Computed variants of a nanobody against a heavy metal transport/detoxification protein from Actinomycetes

The starting design was a nanobody of 119 residues. It was modelled against a heavy metal transport/detoxification protein from Actinomycetes, of which the sequence below may be a single domain. Both chains are numbered sequentially from their first residue, so the nanobody numbers do not follow an antibody scheme.

Target sequence: MSSVSTTFTVNGMTCGHCVASVTEEISEIDGVQDVAVVLETGAVTVTSSHELDRASVEAAVTEAGYALT

Starting nanobody sequence: QVQLVESGGGLVQAGGSLRLSCAASGITFILFAMGWYRQAPGKERELVAGIEIDDGETYYADSVKGRFTISRDNAKNTVYLQMNSLKPEDTAVYYCAALIEDETYRLYWGQGTQVTVSS

A model of the two together, with the target as the first chain:
Amino acid sequence: MSSVSTTFTVNGMTCGHCVASVTEEISEIDGVQDVAVVLETGAVTVTSSHELDRASVEAAVTEAGYALT
Amino acid sequence: QVQLVESGGGLVQAGGSLRLSCAASGITFILFAMGWYRQAPGKERELVAGIEIDDGETYYADSVKGRFTISRDNAKNTVYLQMNSLKPEDTAVYYCAALIEDETYRLYWGQGTQVTVSS
């Protein structure tokens, strides 16, 4: 109720700074509480106080240099 | 719990140098990467430099290449940022960040240290 978890897939993350950049950009979205990444699959699980707009997540991932699937 | 403690910030004249340190403690998981971000007033936080612990690869923002060097102490979970040829536009709060792997990757942050470069 007070938090929501949503999983996105991010293409192109192959290294530590790639993961860190995606995580940092997503963390700047209002309401984001936690970001957990499975590097092997590109799965990014975002925990937030409210459901995030997909466009906002896509913008953050693109800002970091990567793409949502 | 993981704690990151920054030190070394302060006031310096343009053209000067500072060395930031970040010590990570409370780590019971794999430290994958460490790095530095900065946030100037009215601007978004940006990556400055990073180092991958596994292979030692480094990464720098274009704005600091050739002036800043990230390094680590192999015996400690500590990284350093040597900042040379400082410019007023380098003025910001510098945050240490650590990417820690515990089945998933998460990014942890320090409290920040102020760097002010005067002309």
């Amino acid at each position: 109720m007070s938090s929501v978890s949503t999983t996105f897939t991010v293409n192109g993350m192959t290294c530590g700074h790639c993961v860190a950049s995606v995580t940092e950009e997503i963390s700047e979205i209002d309401g984001v509480q936690d970001v957990a990444v499975v590097l092997e699959t590109g799965a990014v699980t975002v925990t937030s106080s409210h459901e995030l707009d997909r466009a906002s997540v896509e913008a953050a991932v693109t800002e970091a240099g990567y793409a949502l699937t | 719990q993981v704690q990151l403690v920054e030190s070394g910030g302060g006031l310096v004249q343009a053209g000067g140098s500072l060395r930031l340190s970040c010590a990570a403690s409370g780590i019971t998981f794999i430290l994958f990467a460490m790095g530095w971000y900065r946030q100037a007033p009215g601007k978004e936080r940006e990556l400055v430099a990073g180092i991958e612990i596994d292979d030692g690869e480094t990464y720098y923002a274009d704005s600091v290449k050739g002036r800043f060097t990230i390094s680590r102490d192999n015996a400690k979970n500590t990284v350093y940022l040597q900042m040379n040829s400082l410019k007023p536009e380098d003025t910001a709060v510098y945050y240490c960040a650590a990417l820690i792997e515990d089945e998933t990757y998460r990014l942890y942050w320090g409290q920040g240290t102020q760097v002010t470069v005067s002309s």

In the starting pose, all three CDRs and part of the framework met the target. In CDR1, F32 lay against target G16. In CDR2, E52 hydrogen-bonded to the backbone of G16 and H17, and Y59 rested on H17. CDR3 supplied most of the rest: L99 contacted G16 and V19, T104 contacted A36, and L107 sat among A20, T23 and E24. Y105 touched V37 and L39 and paired backbone to backbone with V37, while R106 formed a salt bridge with D34. From the framework, R45 formed salt bridges with E24 and E28, Y37 and W109 touched E24, and the binder's E44 lay near the like-charged E25, E28 and E63. Every structure and every effect on binding given here was computed by a prediction model, and none was measured in a laboratory. Each variant was compared with the working design, meaning the best design up to that point.

1. The first variant carried Y105R and R106T, at neighboring positions in CDR3. It was a far poorer predicted binder, and the working design stayed as it was. Y105 had touched V37 and L39 and R106 had paired with D34, but the model found no dependable placement for either replacement. Threonine carries no charge, so the loss of the salt bridge to D34 probably contributed.

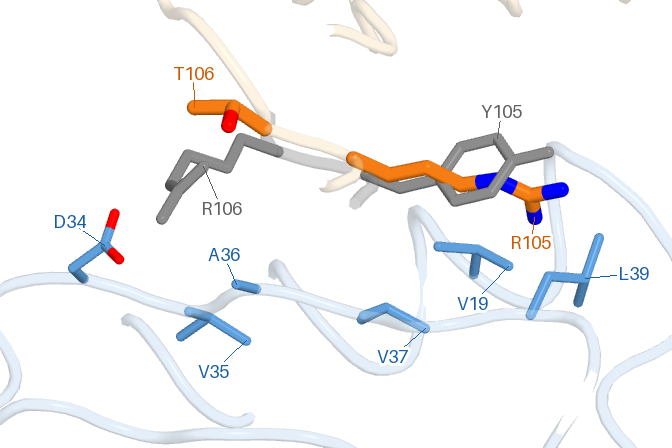
Close-up of Y105R and R106T laid onto the earlier design's pose, with the old side chains in gray, the new ones in orange and target residues including D34, V37 and L39 in blue. In every panel, a dashed line is a polar contact in that particular model; only those that persist from model to model count as bonds in the text.

2. L99V, Y105H and L107V, all in CDR3, were introduced together. Predicted affinity fell sharply, and none of the three was kept. In the working design L99 lay on G16 and V19, Y105 on V37 and L39, and L107 on A20, T23 and E24. None of the new side chains could be placed reliably. Valine is smaller than leucine, so L99V may have left less nonpolar surface against V19, although the trial did not separate the three mutations.

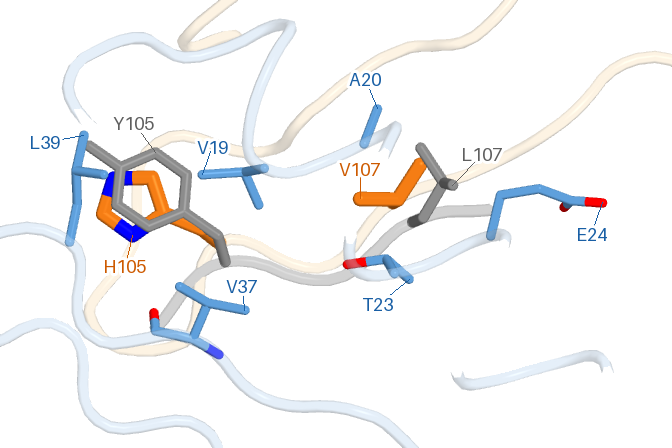
Close-up of Y105H and L107V, with target residues including A20, T23, E24, V37 and L39.

3. The next variant combined Y59K in CDR2 with Y105I in CDR3. The pair was expected to hurt binding, and the working design was retained. Here the model did give a readable pose, shifted from the earlier one. K59 exchanged the contact with H17 for a salt bridge to E24, and I105 kept its backbone pairing with V37 while touching V19 and L39. Elsewhere, R45 lost its salt bridge with E24 and hydrogen-bonded to the backbone of S27. With contacts both gained and lost, the pose does not account clearly for the result.

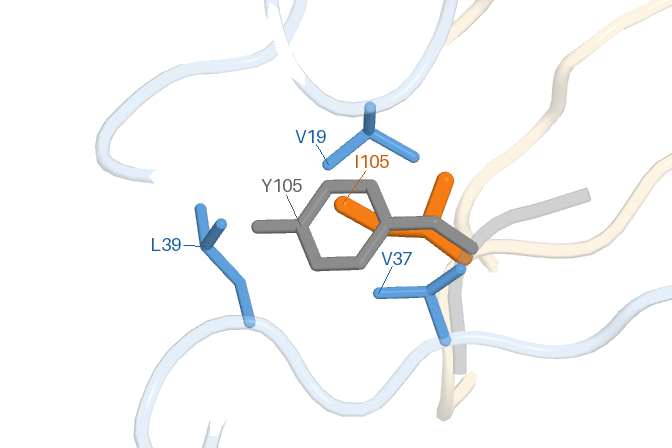
Close-up of Y105I, with target residues V19, V37 and L39.

4. T104E and Y105H changed two adjacent CDR3 residues. Together they were predicted to destabilize the complex, so neither was carried forward. T104 had rested on A36, and Y105 had covered V37 and L39; the positions of E104 and H105 were too uncertain to read. A plausible reason is that glutamate put a negative charge beside the nonpolar side chain of A36.

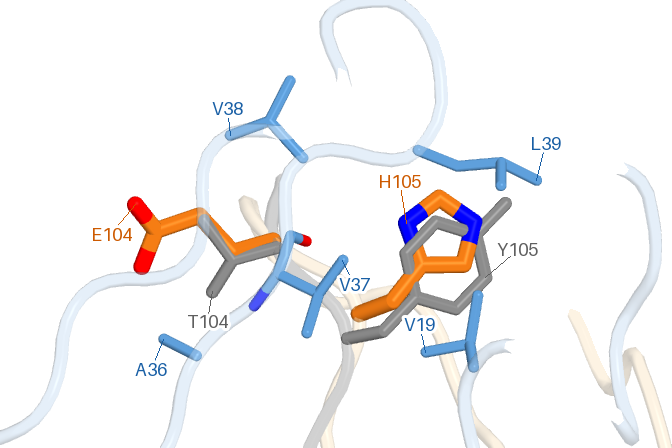
Close-up of Y105H and T104E, with target residues including A36, V37, V38 and L39.

5. Y59I in CDR2 was paired with L107F in CDR3. This was a much poorer predicted binder than the working design, which remained unchanged. Y59 had lain against H17, and L107 had filled a spot bordered by A20, T23 and E24. Neither new side chain settled into a trustworthy position. Phenylalanine is bulkier than leucine and may have been too large for that spot, but Y59I could equally have been at fault.

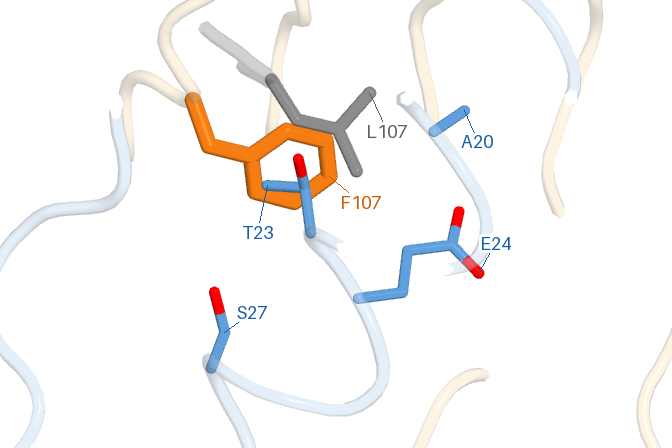
Close-up of L107F, with target residues A20, T23, E24 and S27.

6. This variant held three CDR3 mutations: T104V, Y105F and L107N. Predicted affinity fell, and the working design stood. The old contacts were those of T104 with A36, Y105 with V37 and L39, and L107 with A20, T23 and E24, and the model offered no firm replacements for them. Asparagine is polar where leucine was nonpolar, which probably suited A20 less well. The contacts do not show what V104 or F105 did.

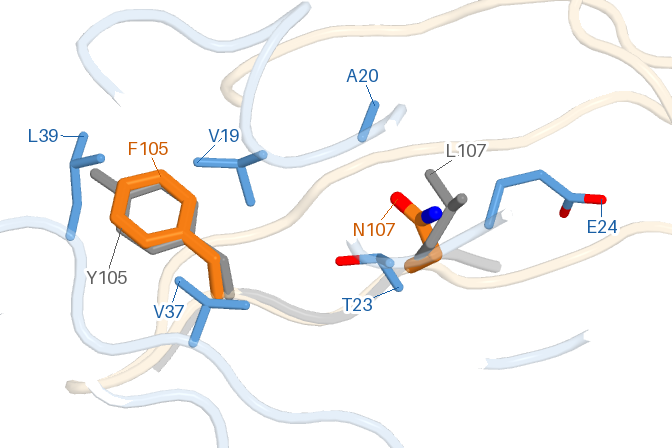
Close-up of Y105F and L107N, with target residues including A20, T23, E24, V37 and L39.

7. F32L in CDR1 was combined with R106E in CDR3. The complex was predicted to be strongly destabilized, and both mutations were dropped. F32 had touched G16, while R106 had paired with D34 and lain along A36. The variant's own pose was too unsure to interpret. The likeliest reason is charge: glutamate at 106 would repel D34, where arginine had attracted it.

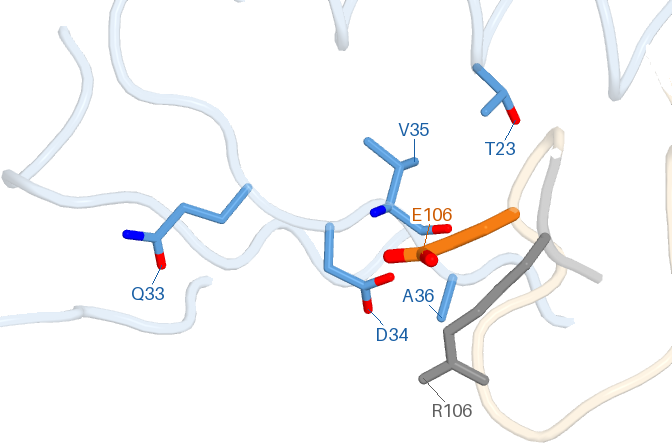
Close-up of R106E laid onto the earlier design's pose, with target residues including D34 and A36.

8. Y59L, L99T and Y105R spanned CDR2 and CDR3. Binding was expected to suffer badly, and the working design was kept. The residues replaced had contacted H17 (Y59), G16 and V19 (L99), and V37 and L39 (Y105). No reliable contacts could be assigned to the new ones. Arginine at 105 would bring a positive charge to the nonpolar side chains of V37 and L39, a probable cost that also fits the first variant.

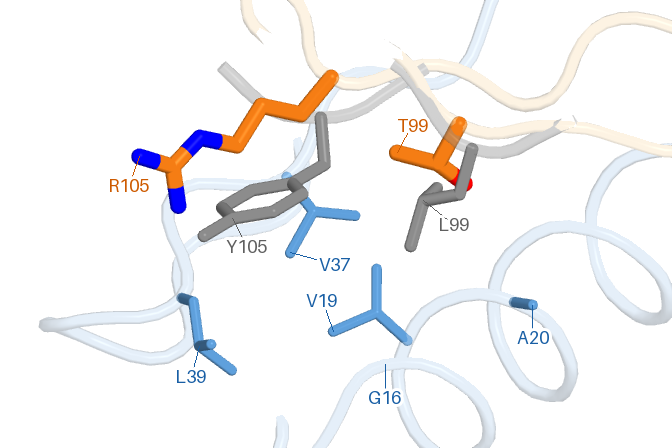
Close-up of Y105R and L99T laid onto the earlier design's pose, with target residues including G16, V19, V37 and L39.

9. L99Q, T104W and Y105W were made together in CDR3. The result was a far poorer predicted binder, and nothing was carried forward. L99 had sat on G16 and V19, T104 on A36, and Y105 on V37 and L39, whereas the replacements had no well-defined positions. Glutamine is polar and probably matched V19 less well than leucine did. The two tryptophans cannot be judged separately.

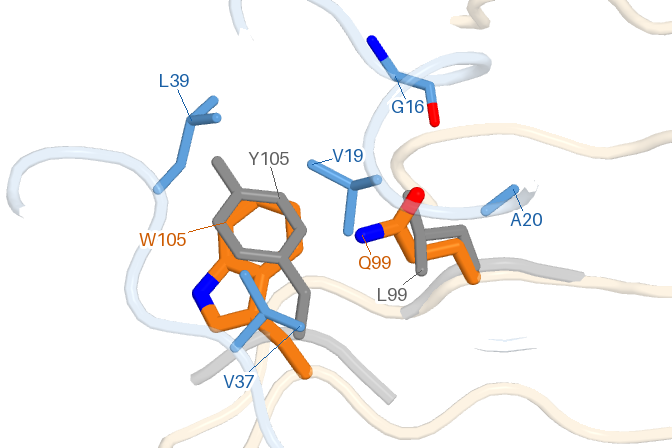
Close-up of Y105W and L99Q laid onto the earlier design's pose, with target residues including G16, V19, V37 and L39.

10. F32I in CDR1 was joined to Y105L in CDR3. The pair was a better predicted binder, and both mutations entered the working design. I32 kept only a marginal contact with G16, so CDR1 gave up some surface. L105 held the backbone pairing with V37 and touched V19 as well as V37 and L39. A nonpolar leucine among these nonpolar side chains may explain the gain, though neither mutation was tested alone.

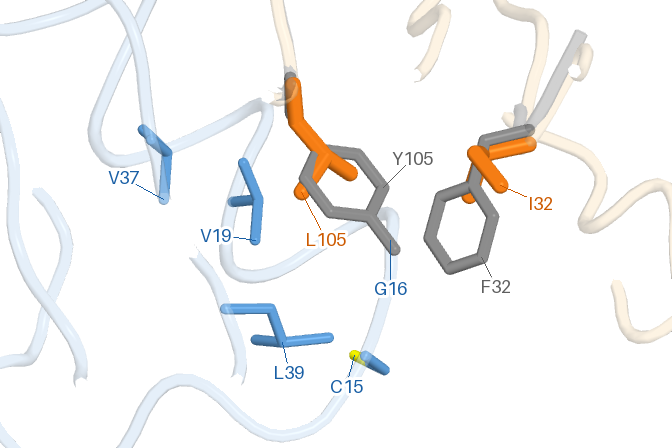
Close-up of Y105L and F32I, with target residues including G16, V19, V37 and L39.

11. Y59H in CDR2 and L107V in CDR3 were added to the updated working design. Predicted affinity dropped steeply, and both were rejected. Y59 had touched H17, and L107 had touched A20, T23 and E24; where H59 and V107 would sit remained unclear. Valine is shorter than leucine and may have reached these residues less fully, but the contribution of Y59H is unknown.

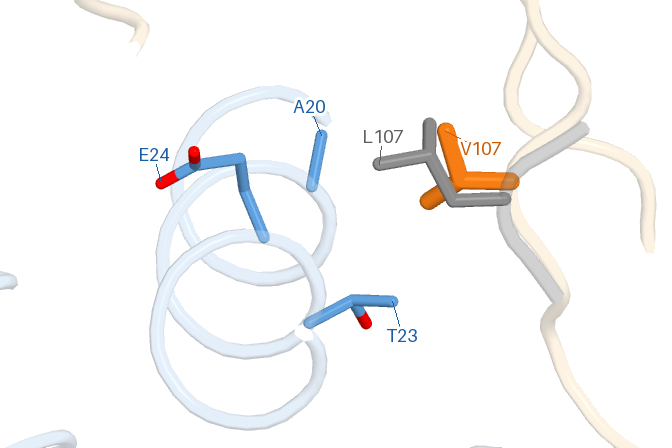
Close-up of L107V, with target residues A20, T23 and E24.

12. G50N and E52S altered two nearby CDR2 positions. They were predicted to destabilize the complex greatly, and the working design did not change. G50 had no steady contact with the target, but the side chain of E52 hydrogen-bonded to the backbone of G16 and H17. The model gave no secure position for N50 or S52. Serine is much shorter than glutamate, so those hydrogen bonds were probably lost with little to replace them.

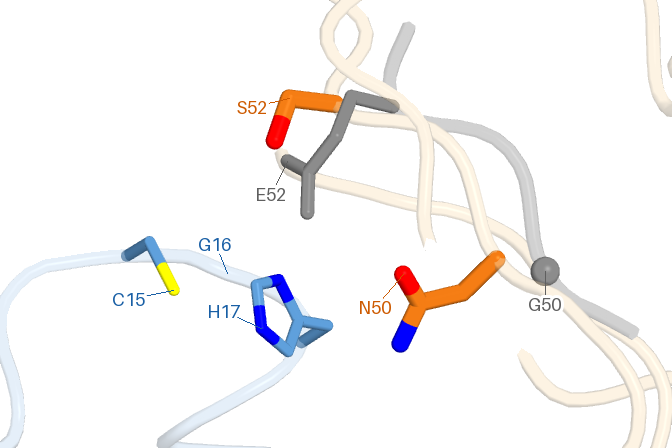
Close-up of E52S and G50N, with target residues C15, G16 and H17.

13. Y59H returned, this time alongside T104M in CDR3. The variant was a far better predicted binder and became the working design. H59 stayed against H17, as the tyrosine had. T104 had touched A36 and V37, and M104 touched both and V38 too. Methionine is longer and less polar than threonine, which suits this nonpolar stretch and may explain much of the gain, although T104M was not tested without Y59H.

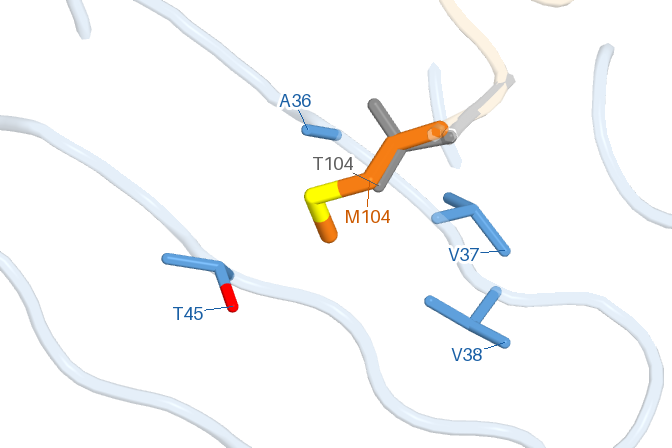
Close-up of T104M, with target residues A36, V37, V38 and T45.

14. M104I, L105Y and L107V were introduced together in CDR3. Predicted affinity fell by a large margin, and the working design was left alone. M104 had covered A36, V37 and V38, L105 had touched V19 and V37, and L107 had touched A20, T23 and E24. The new arrangement could not be resolved with any certainty. Isoleucine is shorter than methionine and may not have covered the same surface, but the other two mutations might also have contributed.

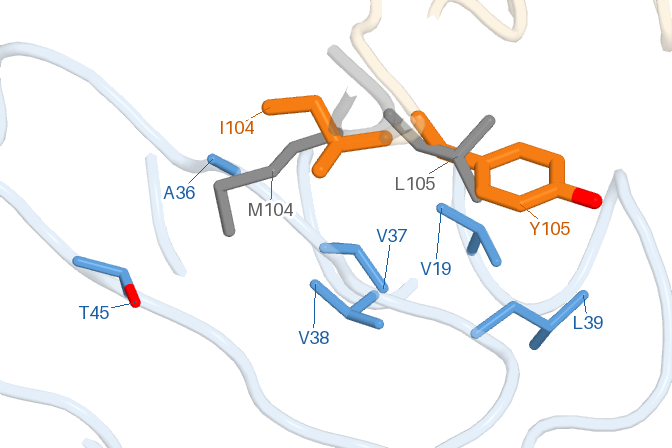
Close-up of L105Y and M104I, with target residues including A36, V37, V38 and L39.

15. E52F in CDR2 was combined with L105Y and L107V in CDR3. This was a better predicted binder, and all three mutations were carried forward. F52 gave up the glutamate's hydrogen bonds and lay on H17 and A20. Y105 kept its backbone pairing with V37 and touched G16, V19 and L39, while V107 touched T23 and paired backbone to backbone with V35. The pose shifted: R45 lost its salt bridge with E24 and hydrogen-bonded to the backbone of S27, and E44 moved away from the like-charged E28. The nonpolar contact of F52 with A20 may have helped. L105Y and L107V had also been present in the previous variant, so they were not sufficient by themselves.

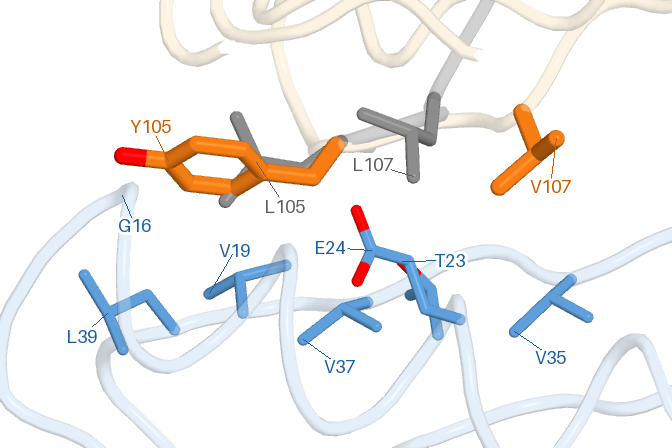
Close-up of L105Y and L107V, with target residues including G16, V19, T23, V35 and L39.

16. D54E in CDR2 accompanied Y105R and R106Q in CDR3. Binding was expected to be hurt severely, and the working design was retained. D54 had hydrogen-bonded to H17, Y105 had touched G16, V19 and L39, and R106 had held its salt bridge with D34. None of the three replacements had a clear position. Glutamine is uncharged and could not have kept the salt bridge, a likely part of the loss.

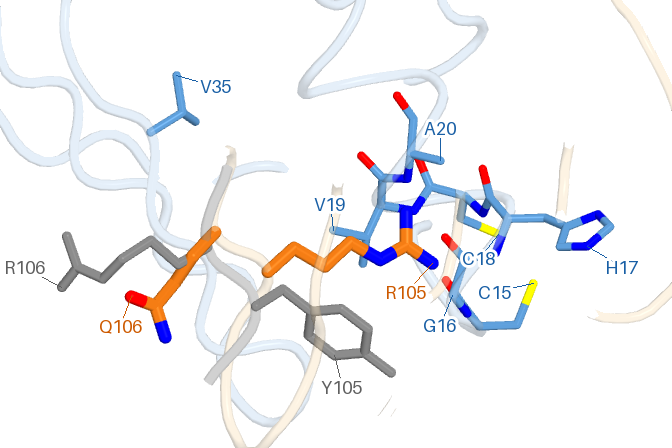
Close-up of Y105R and R106Q laid onto the earlier design's pose, with target residues including G16, H17, V19 and V35.

17. I32A, F52Y and L99N took one residue from each CDR. The variant was a much poorer predicted binder, and its mutations were discarded. I32 had rested on G16, F52 on H17 and A20, and L99 on V19 and A20, but the model could not fix the new side chains in place. Asparagine is polar and probably suited V19 and A20 less well than leucine, though the three effects cannot be separated.

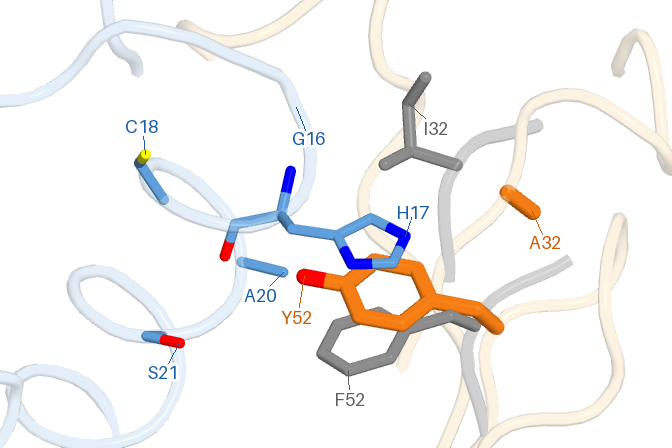
Close-up of F52Y and I32A laid onto the earlier design's pose, with target residues including G16, H17 and A20.

The best design overall was therefore the one adopted with E52F, L105Y and L107V. Relative to the start it carried F32I, E52F, Y59H, T104M and L107V, with tyrosine restored at 105, and it was a far better predicted binder.

Final nanobody sequence: QVQLVESGGGLVQAGGSLRLSCAASGITFILIAMGWYRQAPGKERELVAGIFIDDGETHYADSVKGRFTISRDNAKNTVYLQMNSLKPEDTAVYYCAALIEDEMYRVYWGQGTQVTVSS

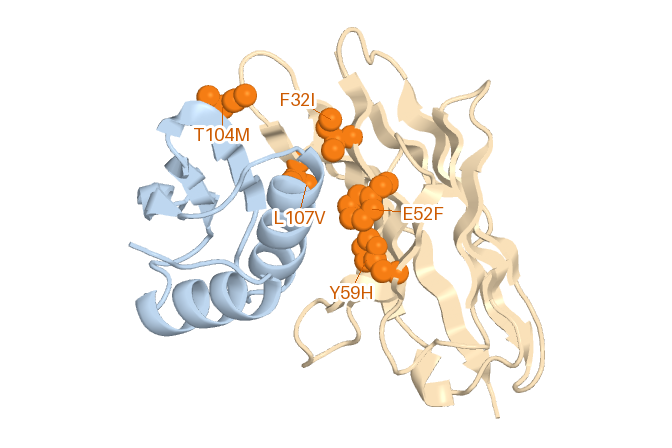
The whole final complex, with the target in pale blue, the binder in pale orange and the side chains that differ from the start shown as orange spheres.

For this target, the predictions favored a largely nonpolar CDR3 anchored by one positive charge. Position 106 called for arginine, which paired with target D34; every variant carrying threonine, glutamate or glutamine there fared worse. Position 99 favored leucine against V19 and A20, since valine, threonine, glutamine and asparagine all appeared in losing combinations. At 104, methionine along A36 to V38 was favored over threonine, while glutamate, valine, tryptophan and isoleucine all accompanied losses.

Position 105 lined up with V37 through its backbone and accepted either leucine or tyrosine, depending on its partners. Arginine and histidine there are best avoided, and phenylalanine, tryptophan and isoleucine also failed in the combinations tried. At 107, valine succeeded only alongside E52F and L105Y, so its value seems to depend on the pose.

In CDR2, phenylalanine at 52 suited H17 and A20, whereas serine and tyrosine came with losses. Histidine at 59 hydrogen-bonded to E24 in the final model, but it had also appeared in a losing variant. Aspartate at 54, which hydrogen-bonded to H17, is worth keeping. Isoleucine at 32 was compatible with both later gains, but its own effect was never isolated. Because most of these mutations were tested in groups, the advice on single positions remains tentative, and that on the arginine at 106 has the clearest chemical basis.